The binder covers a helical face of PTS lactose/cellobiose transporter subunit IIA from Lentilactobacillus. Leucines, isoleucines and phenylalanines lie along this surface, with charged and polar side chains around them.

Target sequence: MKDAELNQISMTMLSQAGKAKKNIQEALVVMEQSEADADRVAEYLGNAHEALVEAHKAQNRAIKHSDTLTYSLLFTHAQDTLMNTEEGLFLVQHFIKIINNKLK

The starting design is a 94-residue minibinder: MTIKELVVFFAKLYAKAYADNPRFQEIMKNPENMTAEDLEYLLDVIAEQAETPEGREALLRVIEAIENGEIDVDSENADAQLAAVLKEAGIPLN

This is the structural model for those sequences.
């Protein structure tokens, strides 16, 4: 796998991770409203999940060729960004569970 | 309990790691003044720490403790309950 293909994979990962992060942010904005709309929160988090699925598909293309994969700071940054975004989604999902249980 | 209050509570798990960080300290001193950007910052802090085995162990233990009633996040005793749970689990606050 050569520089141009790895750069495109890395940019796809970053773009999809950025889309996921934006949707997580929008879910948080909705959650701060006094009458938070649970359907809107779920929609934003669903969009974030779908974006992360696309980012992982791109990452898997690079990993499939790992024996020929050249070192790339861009790809390393993309992998780190993707991991951080996944942890962010995980956290928000658990915080929603905690908040919902306290409203019972 | 609001999402802001919950994020602030979880950020306490990692307060020692950020003891010298002015932005972290200012947010934690005045959480009612937290902007949306500050909330994102605290979430990034928690997420980054949870990428480590030790940070993730602490996070998961606290989530479990809240879910099973060992910690009541709405109680004035929530901070003491947090410390007790981590001490019993052998997880140092870092």

Every structure and binding outcome here comes from computation, not experiment. Each trial makes replacements in the binder and is compared with the baseline, the best design so far.

## Trial 1: Positions 51 and 59

Problem: What does E51Q+L59I do in the binder's helices 3 and 4?

Solution: Predicted binding is stronger, and this becomes the baseline. Gln51 drops a charge and a hydrogen bond to the backbone of target Asn84 but still touches Met83. Ile59 only grazes target Leu91, while binder Leu43 shifts from target Leu28 and Phe95 to Leu91 and Val92. Removing charge near the target's acidic residues may help, though neither replacement is tested alone.

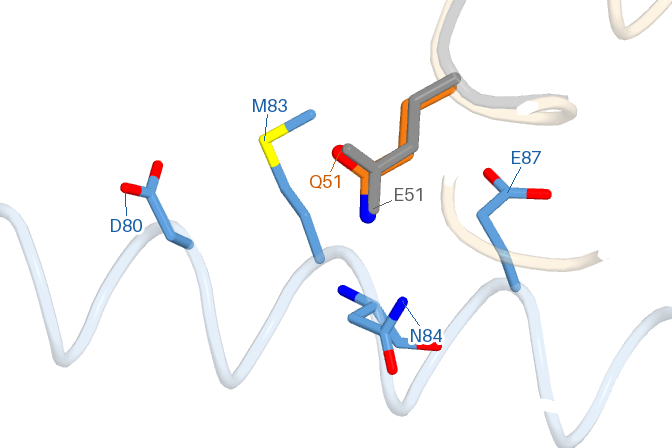
E51Q near Met83 and Asn84, with the old side chain gray, the new one orange and target residues blue. The close-ups each come from a single predicted structure, whose polar contacts are dashed; some don't hold up in repeat predictions, and the text doesn't count them.

## Trial 2: Positions 10, 40 and 59

Problem: How does F10I+E40W+I59L fare across helices 1, 3 and 4?

Solution: It comes out far behind in the prediction. Trp40 packs against target Lys21, Ile24 and Gln25, Leu59 regains Leu91, and Ile10 keeps Phe95. These contacts do not explain the drop, though tryptophan's bulk or the missing phenylalanine ring could contribute.

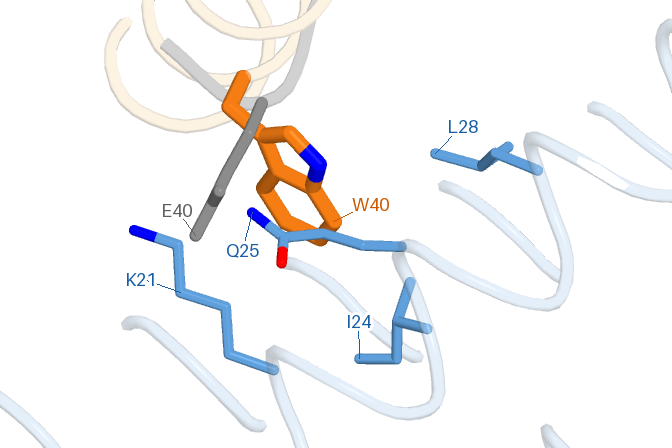
E40W beside target Lys21, Ile24 and Gln25.

## Trial 3: Positions 63 and 72

Problem: What follows from I63V+D72F, in helix 4 and a loop?

Solution: Predicted binding is about the same, so the baseline stays. The smaller Val63 touches target Ile98 as well as His94. Phe72 gives up the salt bridge to target Lys102, suggesting that this pairing is dispensable.

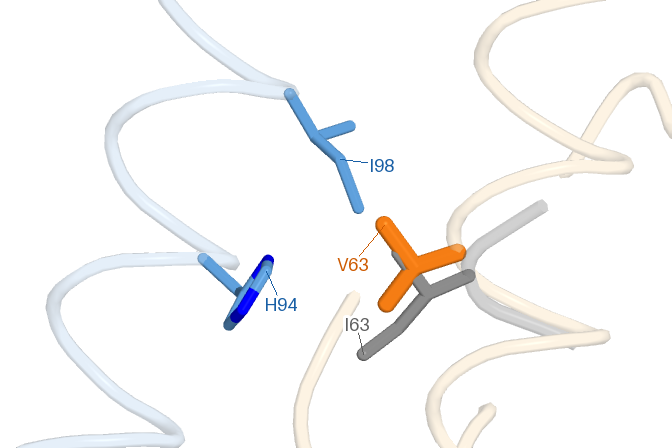
I63V beside target His94 and Ile98.

## Trial 4: Position 47

Problem: How does A47H play out in helix 3?

Solution: The calculation disfavors it. Ala47 rests on target Glu87, whereas histidine also reaches Leu91 and hydrogen-bonds to the Asn84 backbone. However, binder Leu43 loses target Leu91 and Val92, so the ring probably disturbs neighboring packing.

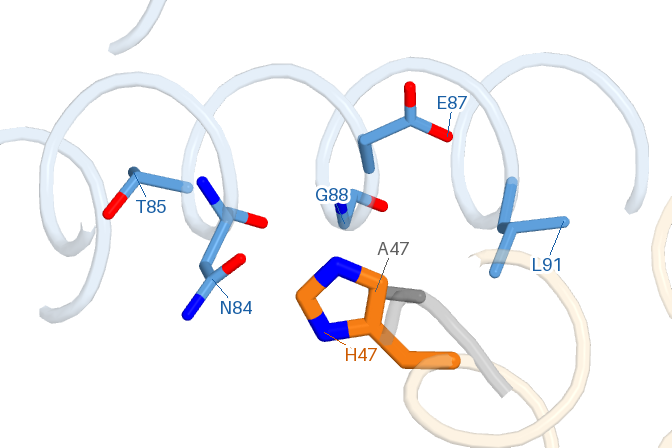
A47H among target Asn84, Glu87 and Leu91.

## Trial 5: Positions 37, 43 and 46

Problem: What happens with E37I+L43F+I46V, all in helix 3?

Solution: The prediction is essentially level, and the baseline stands. Phe43 extends beyond target Leu91 and Val92 to Ile24, Leu28, Gly88 and Phe95, so this hydrophobic patch seems to have room for a ring. Val46 keeps target Leu91, and position 37 has no lasting target contact.

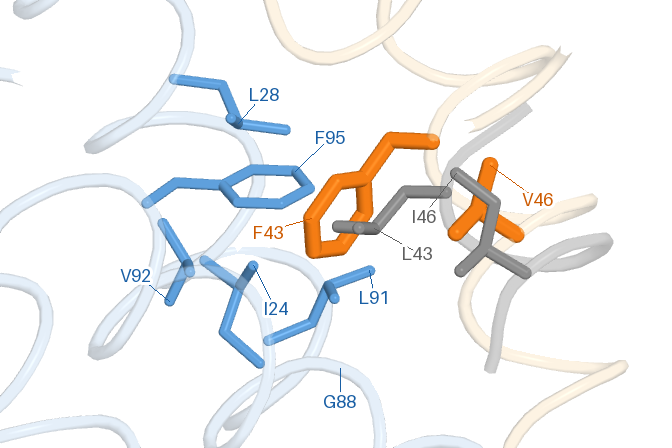
L43F+I46V with target Leu28, Leu91, Val92 and Phe95.

## Trial 6: Positions 4 and 7

Problem: Does K4Q+V7L in helix 1 change anything?

Solution: Predicted binding hardly moves, and neither replacement is kept. Gln4 loosens the contact with target Glu32, while Leu7 meets Phe95 as valine does, one aliphatic side chain standing in for another.

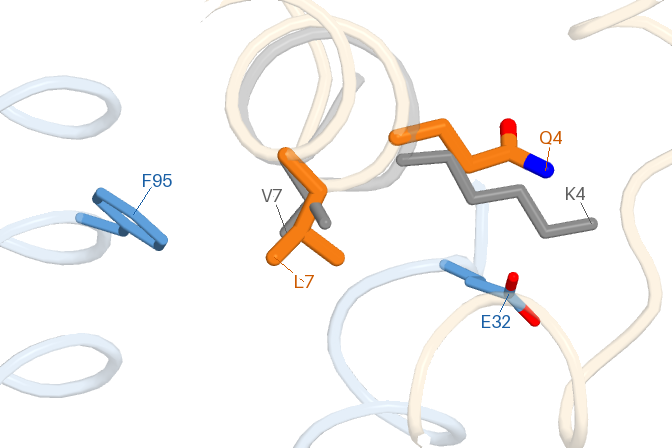
K4Q+V7L near target Glu32 and Phe95.

## Trial 7: Positions 39, 43 and 67

Problem: What is the effect of L39A+L43T+E67D in helices 3 and 4?

Solution: The design is far less likely to bind, by the model. Ala39 loses target Leu28, and the small, polar Thr43 keeps Leu91 but loses Val92. Position 67 stays marginal. Stripping two leucines from the hydrophobic patch is the likeliest cause.

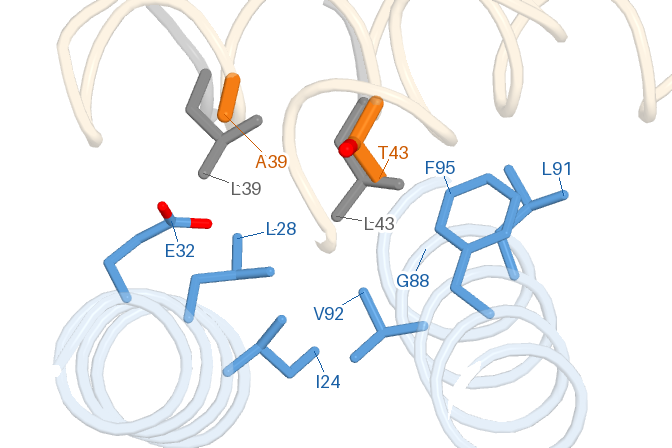
L39A+L43T near target Leu28, Leu91 and Val92.

## Trial 8: Positions 51, 67 and 74

Problem: How does Q51F+E67Q+D74Y fare in helix 3, helix 4 and a loop?

Solution: It is predicted to bind worse. Phe51 spreads from target Met83 onto Asn84 and Glu87, while positions 67 and 74 still only brush the target. An oily ring may suit those polar neighbors poorly, though its effect is not isolated.

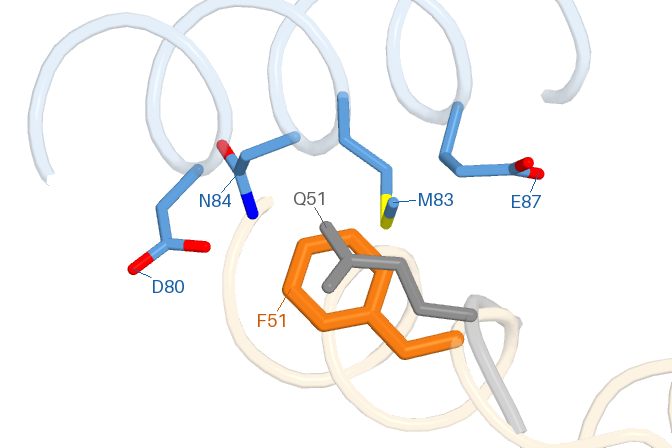
Q51F beside target Met83, Asn84 and Glu87.

## Trial 9: Positions 47 and 72

Problem: What comes of A47Q+D72E, in helix 3 and a loop?

Solution: Predicted binding is weaker. Gln47 reaches target Leu91 and hydrogen-bonds to the Gly88 backbone, but binder Leu43 loses target Val92 and binder Arg56 loses target Phe90. Glu72 forfeits the bridge to target Lys102. Since trial 3 tolerates that loss, crowding at 47 is the stronger suspect.

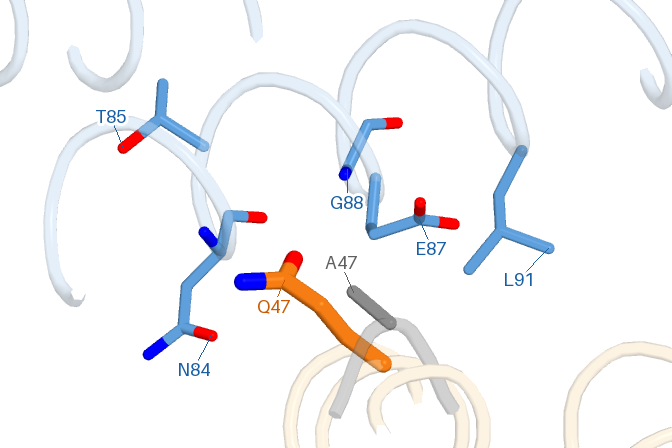
A47Q among target Glu87, Gly88 and Leu91.

## Trial 10: Positions 10, 36 and 60

Problem: Where does F10Y+A36W+L60Q, spanning helices 1, 3 and 4, leave the design?

Solution: It falls behind in the prediction. Tyr10 adds a hydrogen bond to target His94 and Trp36 reaches Leu28 and Val29, but Gln60 leaves Phe90. Binder Leu43 also slips off target Leu91 and Val92, so disrupted packing may outweigh the additions.

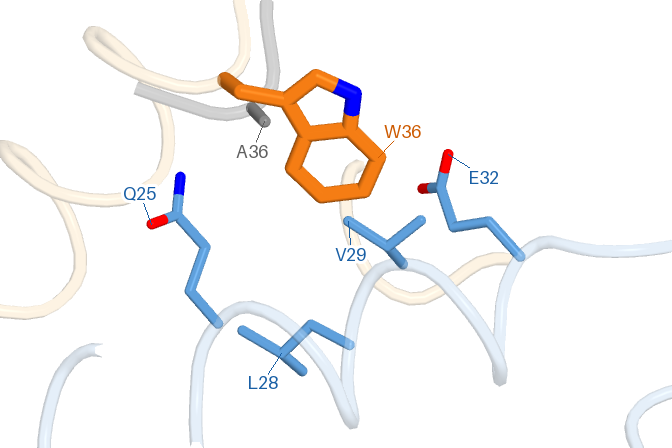
A36W beside target Leu28 and Val29.

## Trial 11: Positions 10, 39 and 63

Problem: And F10Y+L39Y+I63R, in the same three helices?

Solution: The calculation strongly disfavors it. Tyr10 again hydrogen-bonds to target His94, Tyr39 trades Leu28 for Glu32, and Arg63 stays against His94. All three add polarity around a hydrophobic surface, a plausible shared cost.

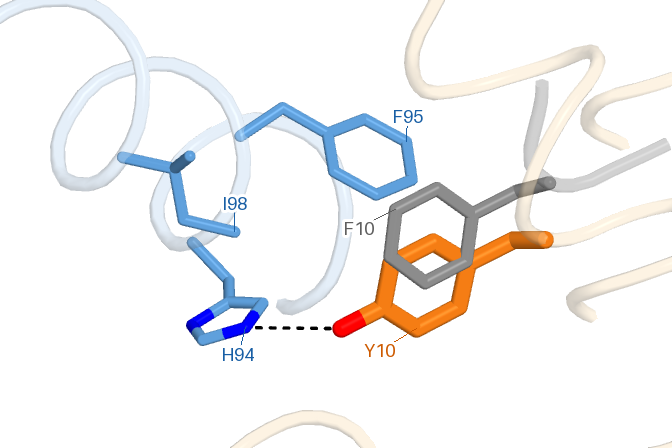
F10Y beside target His94 and Phe95.

## Trial 12: Position 56

Problem: What does R56A do in helix 4?

Solution: The design is predicted to bind worse. Arginine forms a salt bridge with target Glu87 and lies against Phe90. Alanine does neither, suggesting that charge, reach or both matter here.

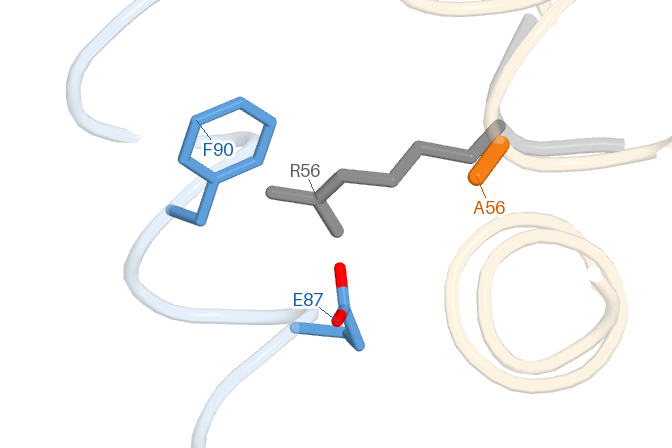
R56A near target Glu87 and Phe90.

## Trial 13: Position 47

Problem: How does helix 3 respond to A47Y?

Solution: Predicted binding is much weaker. Tyr47 trades target Glu87 for Gly88 and Leu91. Binder Leu43 loses target Leu91 and Val92, and binder Asp44 loses its salt bridge to target Lys21. As with histidine and glutamine, the space appears too tight.

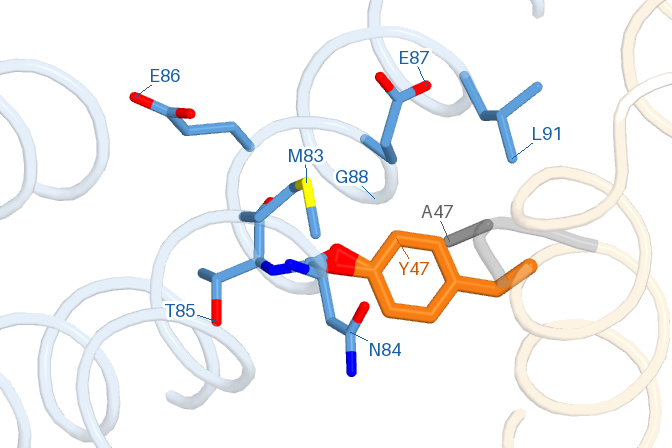
A47Y among target Glu87, Gly88 and Leu91.

## Trial 14: Position 40

Problem: What difference does E40M make in helix 3?

Solution: It comes out ahead in the prediction and becomes the baseline. Glu40 only skims target Lys21 and Gln25, whereas methionine packs against both, plus Ile24 and Leu28. A flexible, nonpolar chain probably fits this edge of the patch better than a carboxylate, and perhaps better than rigid tryptophan.

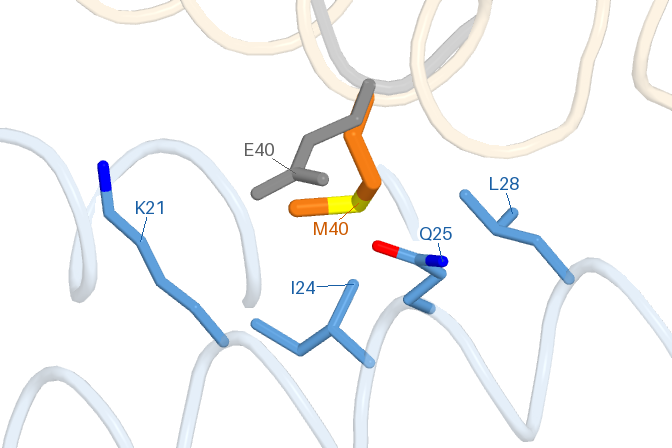
E40M against target Lys21, Ile24, Gln25 and Leu28.

## Trial 15: Positions 48 and 72

Problem: Does E48S+D72Q, in helix 3 and a loop, shift the result?

Solution: The model sees little difference, so the baseline stays. Ser48 preserves a backbone hydrogen bond with target Asn84. Gln72 drops the salt bridge to target Lys102, which again looks optional.

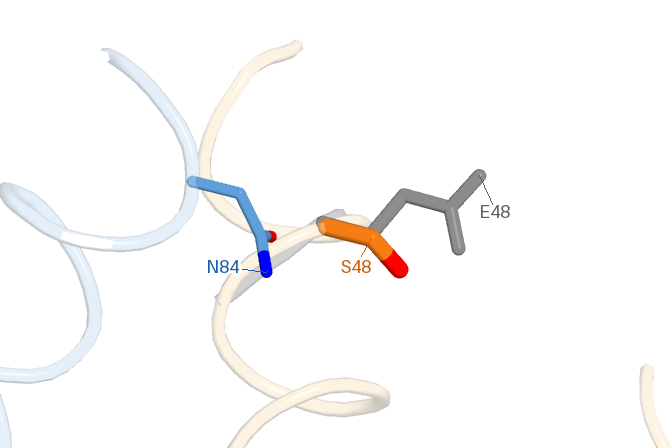
E48S beside target Asn84.

## Trial 16: Positions 7, 36 and 44

Problem: What does V7I+A36I+D44E do in helices 1 and 3?

Solution: The calculation favors it, making it the baseline. Ile7 adds target Leu28 to its Phe95 contact, and Ile36 extends from Gln25 to Leu28 and Val29. Glu44 retains the salt bridge to target Lys21. Fuller nonpolar coverage of Leu28 is a plausible reason, although the three replacements share the credit.

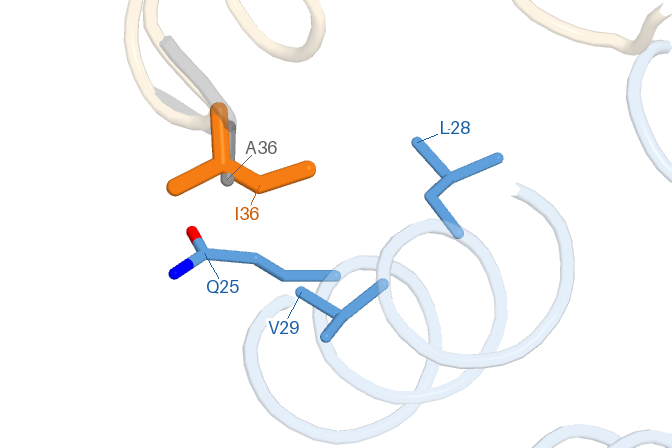
A36I against target Gln25, Leu28 and Val29.

## Trial 17: Position 60

Problem: How does L60V fare in helix 4?

Solution: Predicted binding is about unchanged, and leucine stays. The shorter valine no longer reaches target Phe90, so that contact seems to contribute little.

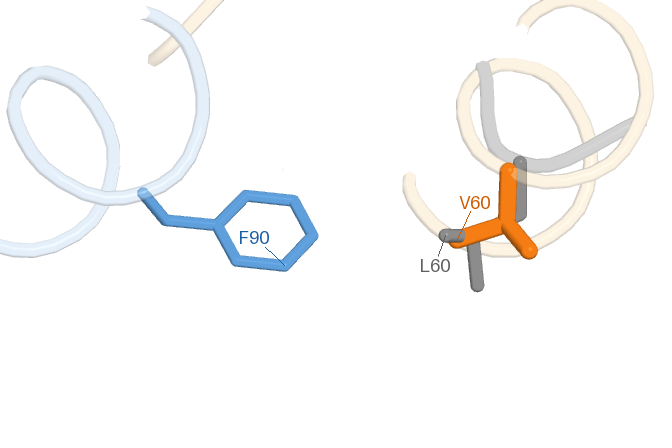
L60V near target Phe90.

## Trial 18: Position 56

Problem: What happens with R56K in helix 4?

Solution: The two come out about even in the prediction, and arginine stays. Lysine keeps both the salt bridge to target Glu87 and the Phe90 contact. Set beside the alanine result, this suggests that either long, positive side chain serves.

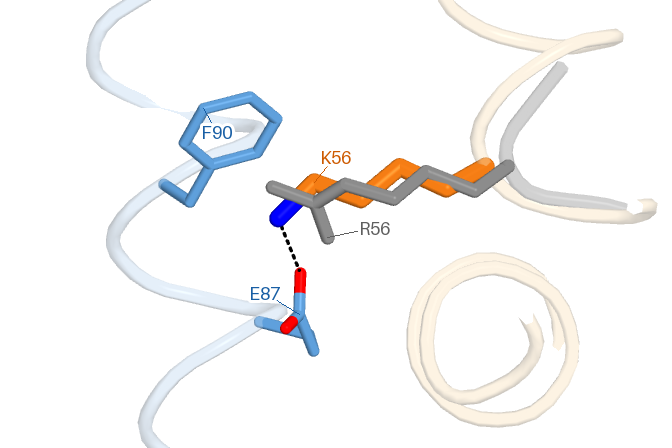
R56K beside target Glu87 and Phe90.

## What the target wants

The best design comes from trial 16 and carries V7I+A36I+E40M+D44E+E51Q+L59I. It is predicted to bind far better than the start, with a confidently modelled interface.

Final sequence: MTIKELIVFFAKLYAKAYADNPRFQEIMKNPENMTIEDLMYLLEVIAEQAQTPEGREAILRVIEAIENGEIDVDSENADAQLAAVLKEAGIPLN

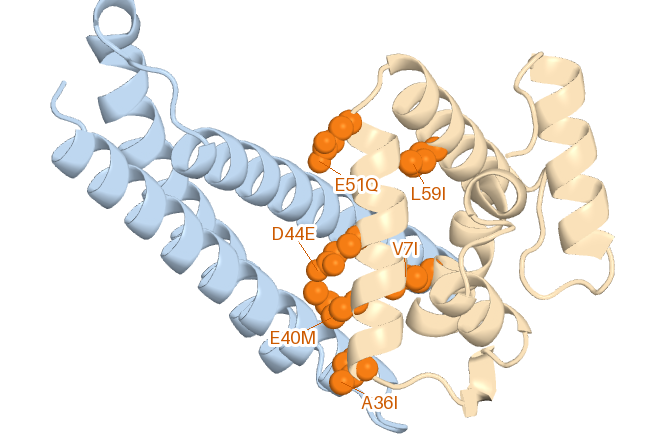
The final complex, with the target pale blue, the binder pale orange and side chains that differ from the start as orange spheres.

The predictions favor nonpolar coverage of target Leu28, Leu91, Val92, Phe95 and Ile98. Binder Ile3, Leu6, Ile7 and Phe10 gather around target Phe95, while Ile36, Leu39 and Met40 cover the stretch from target Ile24 to Val29. Binder position 43 suits leucine or phenylalanine, and positions 46 and 63 accept isoleucine or valine.

At the polar margin, the predictions favor arginine or lysine at binder position 56, facing target Glu87. The best design also has an acid at 44, facing target Lys21, and neutral glutamine at 51. The salt bridge from binder position 72 and the contact from 60 appear dispensable.

Above all, the predictions favor keeping binder Ala47 small, since every larger residue tried there falls behind despite new contacts. They also caution, less firmly because the replacements come in groups, against shrinking Leu39 and Leu43, adding polarity at 10, 39 and 63, or placing bulky rings at 36, 40 and 51.